Biochemist: The target is the SmpA/OmlA domain-containing lipoprotein of Bartonella tamiae.

Target sequence: MISSVLLLSNCASTNVPLSQPIQNQYVGHSIKDVELKLGIPDSISNTQDGTVYSWNRSDTRWVTLASSQKIAGTRMVNGHNVASIVNGPPIQTMQTVSCSVSVTTDKQGKVIALTQTSSGMSCSDIIYKLSQ

Starting nanobody, numbered sequentially: QVQLQESGGGSVQAGGSLRLSCVASGSISSFQYMDWYRQAPGKQRELVAGIFSDGKTYYGDFVKGRFTISRDNAKNTVYLQMDSLKPEDTAVYYCAAFRRVAGSGGTRYWGHGTQVTVSS

Co-folded model of the target and the binder:
């Protein structure tokens, strides 16, 4: 039964703790210390035991993917053209890359932990502001 | 729905003083904290000062002791006393308040802003 819970946890977003010097600077202090560095959070989410404040960056980039679409075509079999189903041409699509820094507090706004989650994009700009 | 109304802005010469007020439509003791922000043209809105429900205060580094935030719960009002004003303090000043709503997202409310202009 414990294995099932771990599998669900592995399907959730992966949060990586920010560096220990940053944890030491902010943990136990007011969320205002973070807001002074980062400004207005992009989102705020309450939990039963506290609050999560998030600052986000995102961008897009083009990627080329093989088409999964099948289209009518022909191919040579024994010197004759026969009807066949072939793959469509490659497609280009926009892919989102993102970075989020999250700060978890208790109900009174005392910082408990600072974490990051990224997908194809670094949180370095946000982390730099926190170090200043 | 909470409404915040700022007042007390205006034009002063450098070195002068202004006192901003922010009146809330409900009891300010229900907010986790109340803040003053400012935004100069072409710049991002930045935190100037904040005051928590327990009375603790916070200030942006640029304030350097020149501003004081305070509150009067009986009047549902938060104040920002601004002394030794400099031209770089010229901005629209916004009042903000945050109330934590159990079991849902927290809510931050904003006033409409009051203009502060400091001439050299």
């Amino acid at each position: 039964m414990i294995s099932s819970v771990l599998l669900l946890s592995n399907c959730a977003s992966t949060n990586v703790p920010l560096s220990q010097p940053i944890q030491n600077q902010y943990v136990g202090h007011s969320i205002k210390d973070v807001e002074l560095k980062l400004g207005i959070p992009d989102s705020i989410s309450n939990t039963q035991d506290g609050t999560v404040y998030s600052w986000n960056r995102s961008d897009t980039r083009w990627v080329t993917l093989a088409s999964s679409q099948k289209i009518a075509g022909t191919r040579m079999v024994n010197g004759h053209n026969v009807a066949s189903i072939v793959n469509g041409p490659p497609i280009q699509t926009m892919q989102t890359v993102s970075c989020s820094v999250s700060v978890t507090t208790d109900k009174q706004g005392k910082v408990i932990a600072l974490t990051q989650t990224s997908s194809g994009m670094s949180c370095s700009d946000i982390i730099y502001k926190l170090s200043q | 729905q909470v409404q915040l109304q700022e007042s007390g802005g205006g034009s002063v010469q450098a070195g002068g003083s202004l006192r901003l007020s922010c009146v809330a439509s409900g009891s300010i003791s229900s907010f986790q904290y109340m803040d003053w922000y400012r935004q100069a043209p072409g710049k991002q809105r930045e935190l100037v000062a904040g005051i928590f429900s327990d009375g603790k205060t916070y200030y942006g580094d640029f304030v350097k002791g020149r501003f004081t935030i305070s509150r009067d719960n009986a009047k549902n009002t938060v104040y920002l006393q601004m002394d030794s004003l400099k031209p770089e303090d010229t901005a629209v000043y916004y009042c903000a308040a945050f109330r934590r709503v159990a079991g849902s997202g927290g809510t931050r409310y904003w006033g409409h802003g009051t203009q502060v202009t400091v001439s050299s």

Structural biologist: Nothing here has been made or tested; all structures and binding effects are predictions.

Biochemist: Say whether Y58→W + F98→M raises predicted binding.

Structural biologist: It does, and this variant becomes the template. In CDR2, Y58 rests against the target's K32; tryptophan keeps that contact, reaches L36 and hydrogen-bonds to D33, although the binder's L47 loses L36. In CDR3, methionine takes over phenylalanine's contact with the target's I44. Neither mutation can be credited alone.

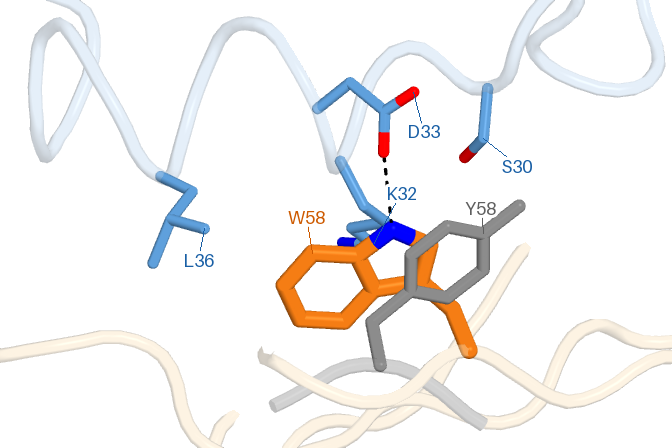
Y58→W near the target's K32, D33 and L36, with the old side chain gray, the new one orange and target residues blue. Dashes in these pictures mark polar contacts in a single prediction; the description keeps to bonds found in a majority of the models.

Biochemist: Is G106→N + R108→V predicted to bind more tightly than the template?

Structural biologist: No, binding is essentially unchanged, so the template stays. Position 106 loses its backbone hydrogen bond to the target's I44. Valine gives up arginine's salt bridge with the target's E35, but escapes the like-charged K32 and meets I40. The pose shifts, and new CDR1 hydrogen bonds may offset the losses.

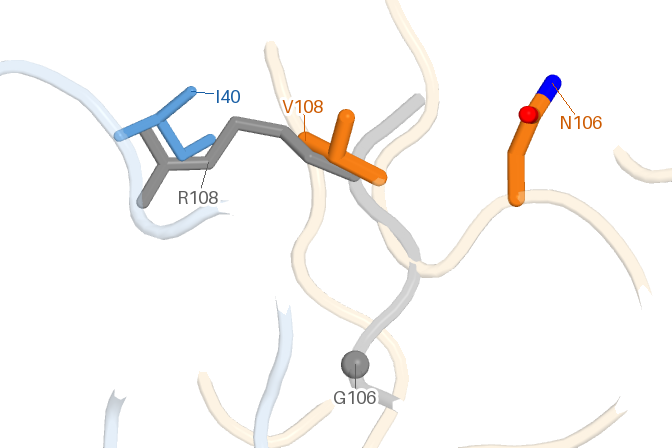
G106→N + R108→V by the target's I40, with the old binder laid onto the new pose.

Biochemist: Characterise the predicted outcome of W58→S.

Structural biologist: Improved binding, and a new template. Serine gives up the target's D33 and L36 but still touches K32, while the binder's framework L47 regains L36. A ring seems unnecessary here, and tryptophan may crowd that leucine pairing.

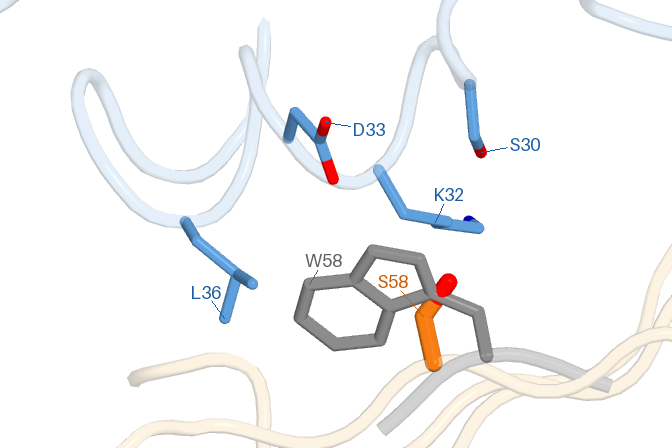
W58→S beside the target's K32, D33 and L36.

Biochemist: Say whether R99→Q + V101→Q raises predicted binding.

Structural biologist: It doesn't; it lowers it. Position 99 keeps its backbone hydrogen bond to the target's N46, and 101 only grazes N46 either way. The contacts don't explain the drop.

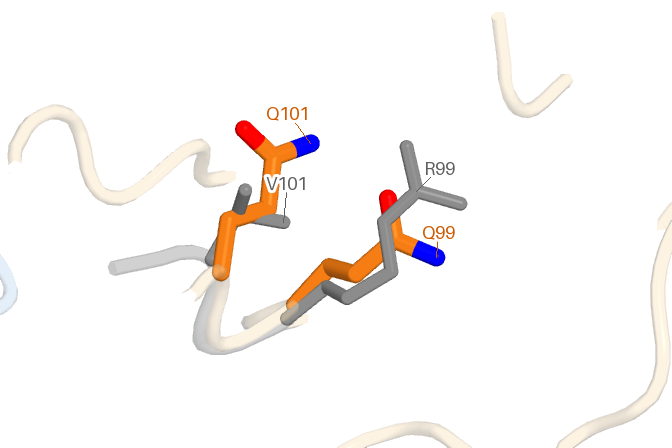
R99→Q + V101→Q, with no target residue close enough to draw.

Biochemist: Does A102→L + G105→A bind more tightly in the model?

Structural biologist: Yes, and it becomes the template. A102 merely brushes the target's T47 and Q48, whereas leucine settles against T47. Position 105 loses a faint touch on the target's I44. Nearby, the binder's S104 gains S45, though R100 loses its hydrogen bond to T51. Leucine's larger nonpolar surface may help, but its effect isn't isolated.

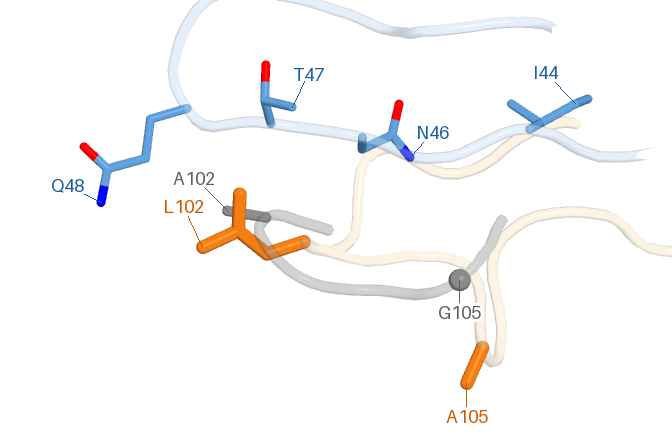
A102→L + G105→A along the target's I44, N46, T47 and Q48.

Biochemist: Characterise the computed outcome of R100→Q + G103→S.

Structural biologist: Impaired binding. R100 lies against the target's N46 and K107 and hydrogen-bonds to the backbone of T47 and G50; the shorter glutamine hardly reaches them. Serine preserves glycine's backbone bond to N46, so losing arginine is the likelier cause.

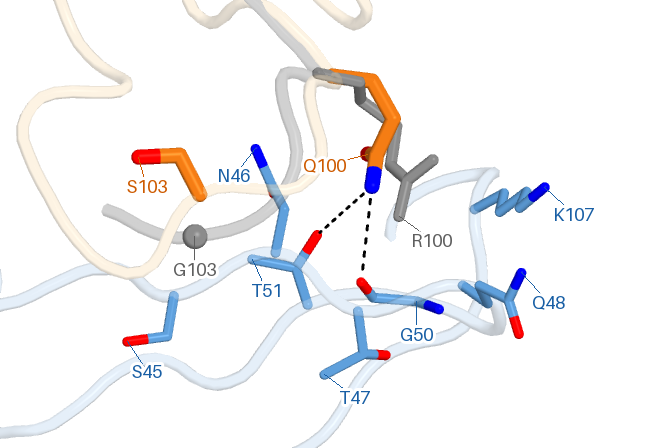
R100→Q + G103→S among the target's N46, T47, G50 and K107.

Biochemist: Say whether F52→Y + L102→F raises predicted binding.

Structural biologist: It doesn't; it lowers it sharply. Tyrosine keeps the target's K32, adds Q108 and hydrogen-bonds to S30, while phenylalanine spans T47 and Q48. But CDR3's backbone bonds rearrange: R99 and G103 release the target's N46, and S104 takes it up. The added contacts apparently don't compensate.

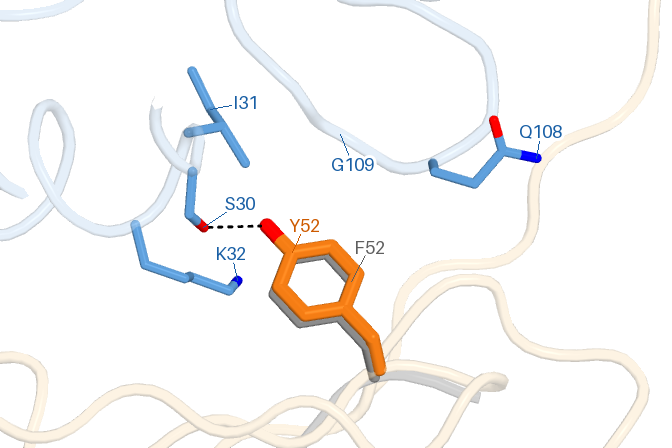
F52→Y near the target's S30, K32 and Q108.

Biochemist: Is D35→K + R99→D expected to bind more tightly?

Structural biologist: No; binding is far weaker, with no reliable pose. In the template, CDR1's D35 forms a salt bridge with the target's K32, despite the nearby E35, and R99 bonds to N46 through its backbone. Lysine would probably turn that bridge into repulsion, although either charge reversal could contribute.

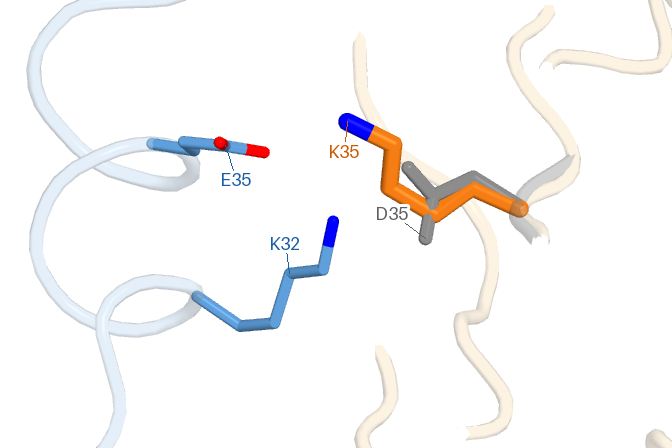
D35→K laid onto the template's pose, by the target's K32 and E35.

Biochemist: Characterise the predicted outcome of L102→F alone.

Structural biologist: Impaired binding. The ring adds the target's Q48 to T47, but the binder's R99 again loses N46, S104 leaves S45, and R100 sits near the like-charged K107. The bulk seems to disturb the loop. The drop is smaller than with F52→Y included, suggesting tyrosine also costs something in that pair.

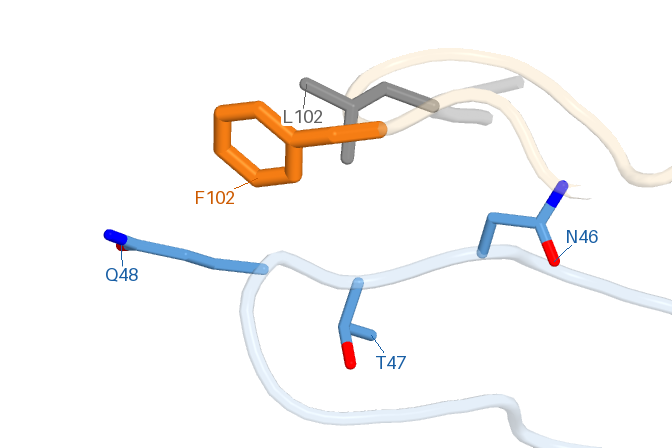
L102→F against the target's N46, T47 and Q48.

Biochemist: Say whether Y33→V raises predicted binding.

Structural biologist: It doesn't; binding falls steeply, and the model cannot place the binder with confidence. CDR1's Y33 contacts the target's K32 and Y53 and hydrogen-bonds to the latter. Valine lacks both the reach and the hydroxyl, which probably explains the loss.

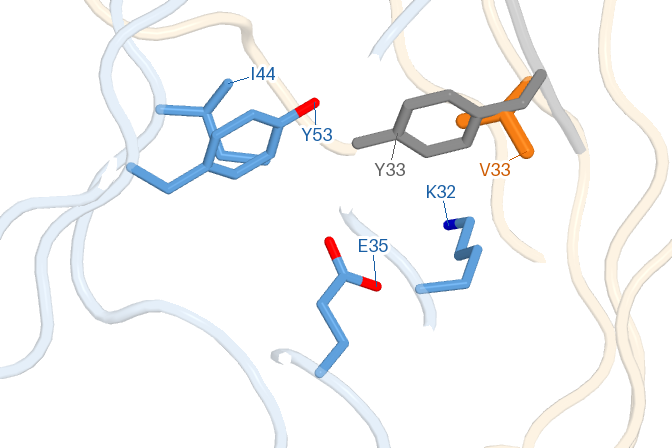
Y33→V laid onto the template's pose, near the target's K32 and Y53.

Biochemist: Is M98→R + G103→S predicted to bind more tightly?

Structural biologist: No; it is much weaker, and the pose is uncertain. The template's M98 nestles against the target's I44 and N46, and G103 bonds to N46's backbone. A charge may be unwelcome beside isoleucine, but G103→S appears in another weakened variant and cannot be cleared.

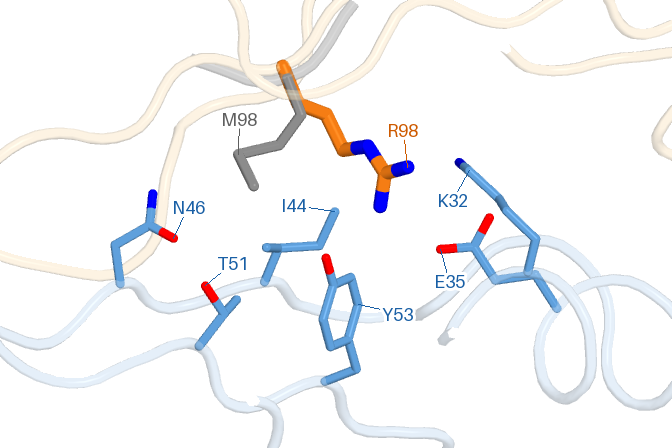
M98→R laid onto the template's pose, near the target's I44, N46 and Y53.

Biochemist: Characterise the modelled outcome of D35→E + Y59→W.

Structural biologist: Severely impaired binding, without a trustworthy pose. Glutamate keeps the charge, but its extra length might misalign the bridge to the target's K32 or bring it nearer the target's E35. The binder's Y59 only skims L36, yet a bulkier ring there could also be responsible.

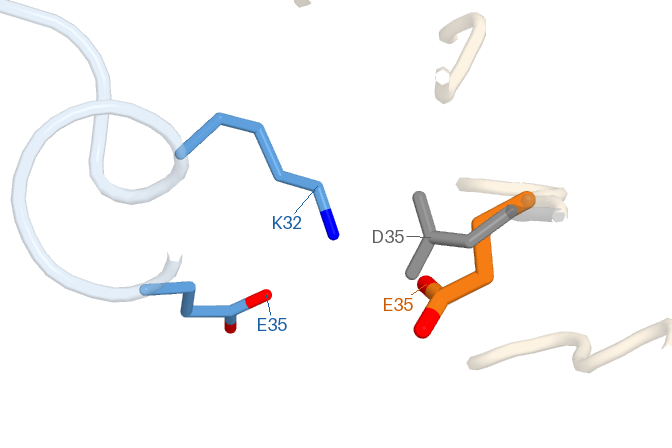
D35→E laid onto the template's pose, by the target's K32 and E35.

Biochemist: Say whether R108→G raises predicted binding.

Structural biologist: It doesn't; it lowers it greatly, leaving no dependable pose. In this template, R108 hydrogen-bonds to the backbone of the target's P41 and leans on I44. Valine is tolerated in the earlier paired variant, so lost bulk or added flexibility may matter more than charge.

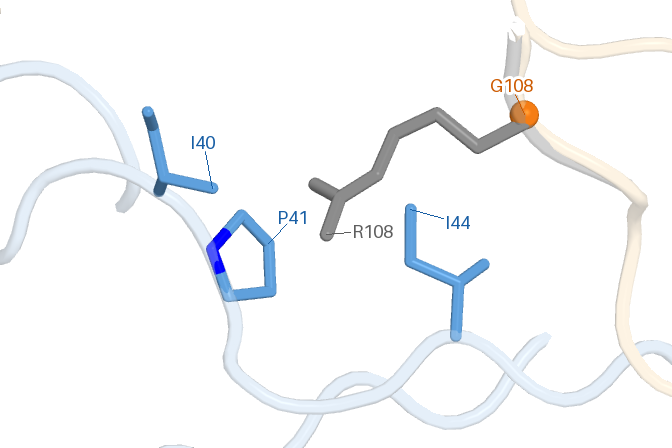
R108→G laid onto the template's pose, by the target's I40, P41 and I44.

Biochemist: Does Y33→W + R99→N bind more tightly in the prediction?

Structural biologist: No; binding is weaker. Tryptophan keeps the target's K32 and gains I31, but loses Y53, hydrogen bond included, and the binder's F52 slips off K32. Asparagine retains the backbone bond to the target's N46. This fits a preference for tyrosine at 33, though every variant replacing R99 also scores worse.

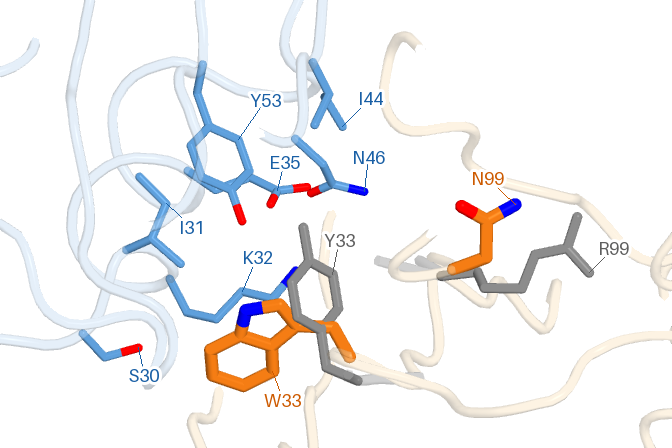
Y33→W + R99→N near the target's I31, K32, N46 and Y53.

Biochemist: Characterise the expected outcome of R100→T + L102→N.

Structural biologist: Greatly impaired binding, with no convincing placement. Threonine is probably too short for arginine's bonds to the backbone of the target's T47 and G50, and asparagine puts a polar group where leucine covers T47. Their shares can't be separated.

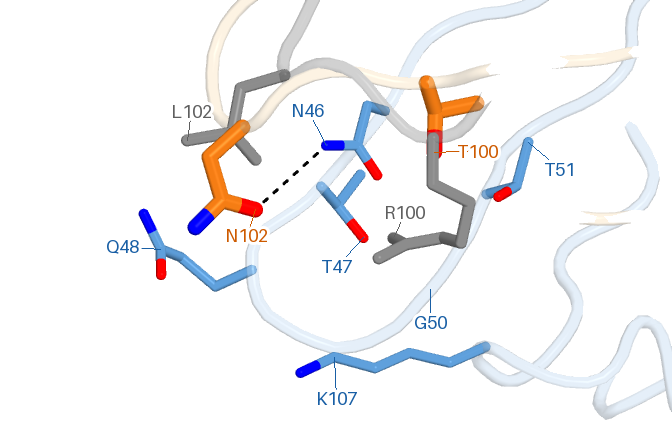
R100→T + L102→N near the target's N46, T47, G50 and K107.

Biochemist: Say whether F52→L + S104→D raises predicted binding.

Structural biologist: It doesn't; it lowers it substantially. Leucine leaves the target's K32 for S30 and G109, and position 104 trades S45 for a backbone bond to N46. The binder's Q32 gains hydrogen bonds, but Y33 loses its bond to Y53, R45 loses I40 and M98 loses I44, so the damage appears widespread.

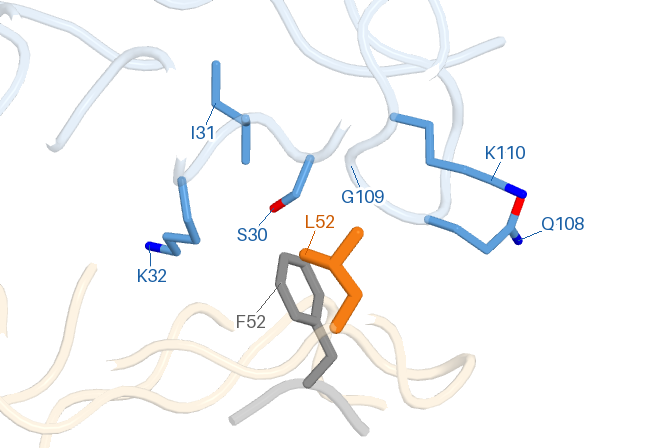
F52→L near the target's S30, K32 and G109.

Biochemist: Which design comes out best?

Structural biologist: The one carrying Y58→S + F98→M + A102→L + G105→A. It has a confidently modelled interface and is predicted to bind far better than the start.

Final sequence: QVQLQESGGGSVQAGGSLRLSCVASGSISSFQYMDWYRQAPGKQRELVAGIFSDGKTSYGDFVKGRFTISRDNAKNTVYLQMDSLKPEDTAVYYCAAMRRVLGSAGTRYWGHGTQVTVSS

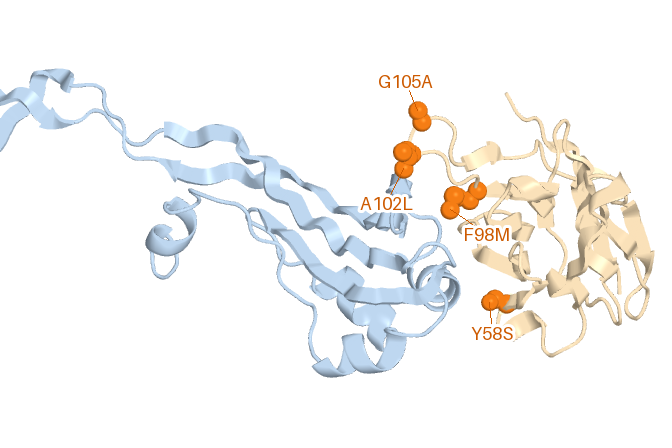
The final complex, target pale blue and binder pale orange, with side chains that differ from the start as orange spheres.

Biochemist: What does this target want from a binder?

Structural biologist: Around the target's helical K32, the predictions favor aspartate at binder position 35 for the salt bridge, tyrosine at 33 reaching Y53, phenylalanine at 52, and a small residue at 58 that leaves L36 to L47. Framework Y37, R45 and W110 cover the target's I40.

Along the target's I44 to T47 strand, they favor CDR3 backbone bonds to N46, an uncharged, nonpolar side chain at 98, arginine's reach at 100, and leucine at 102. Single mutations argue against valine at 33, tryptophan at 58, phenylalanine at 102 and glycine at 108. Paired ones suggest, less firmly, avoiding charge reversal at 35 and changes at 52, 99 or 100. Extra contacts tend not to help when they disturb existing ones.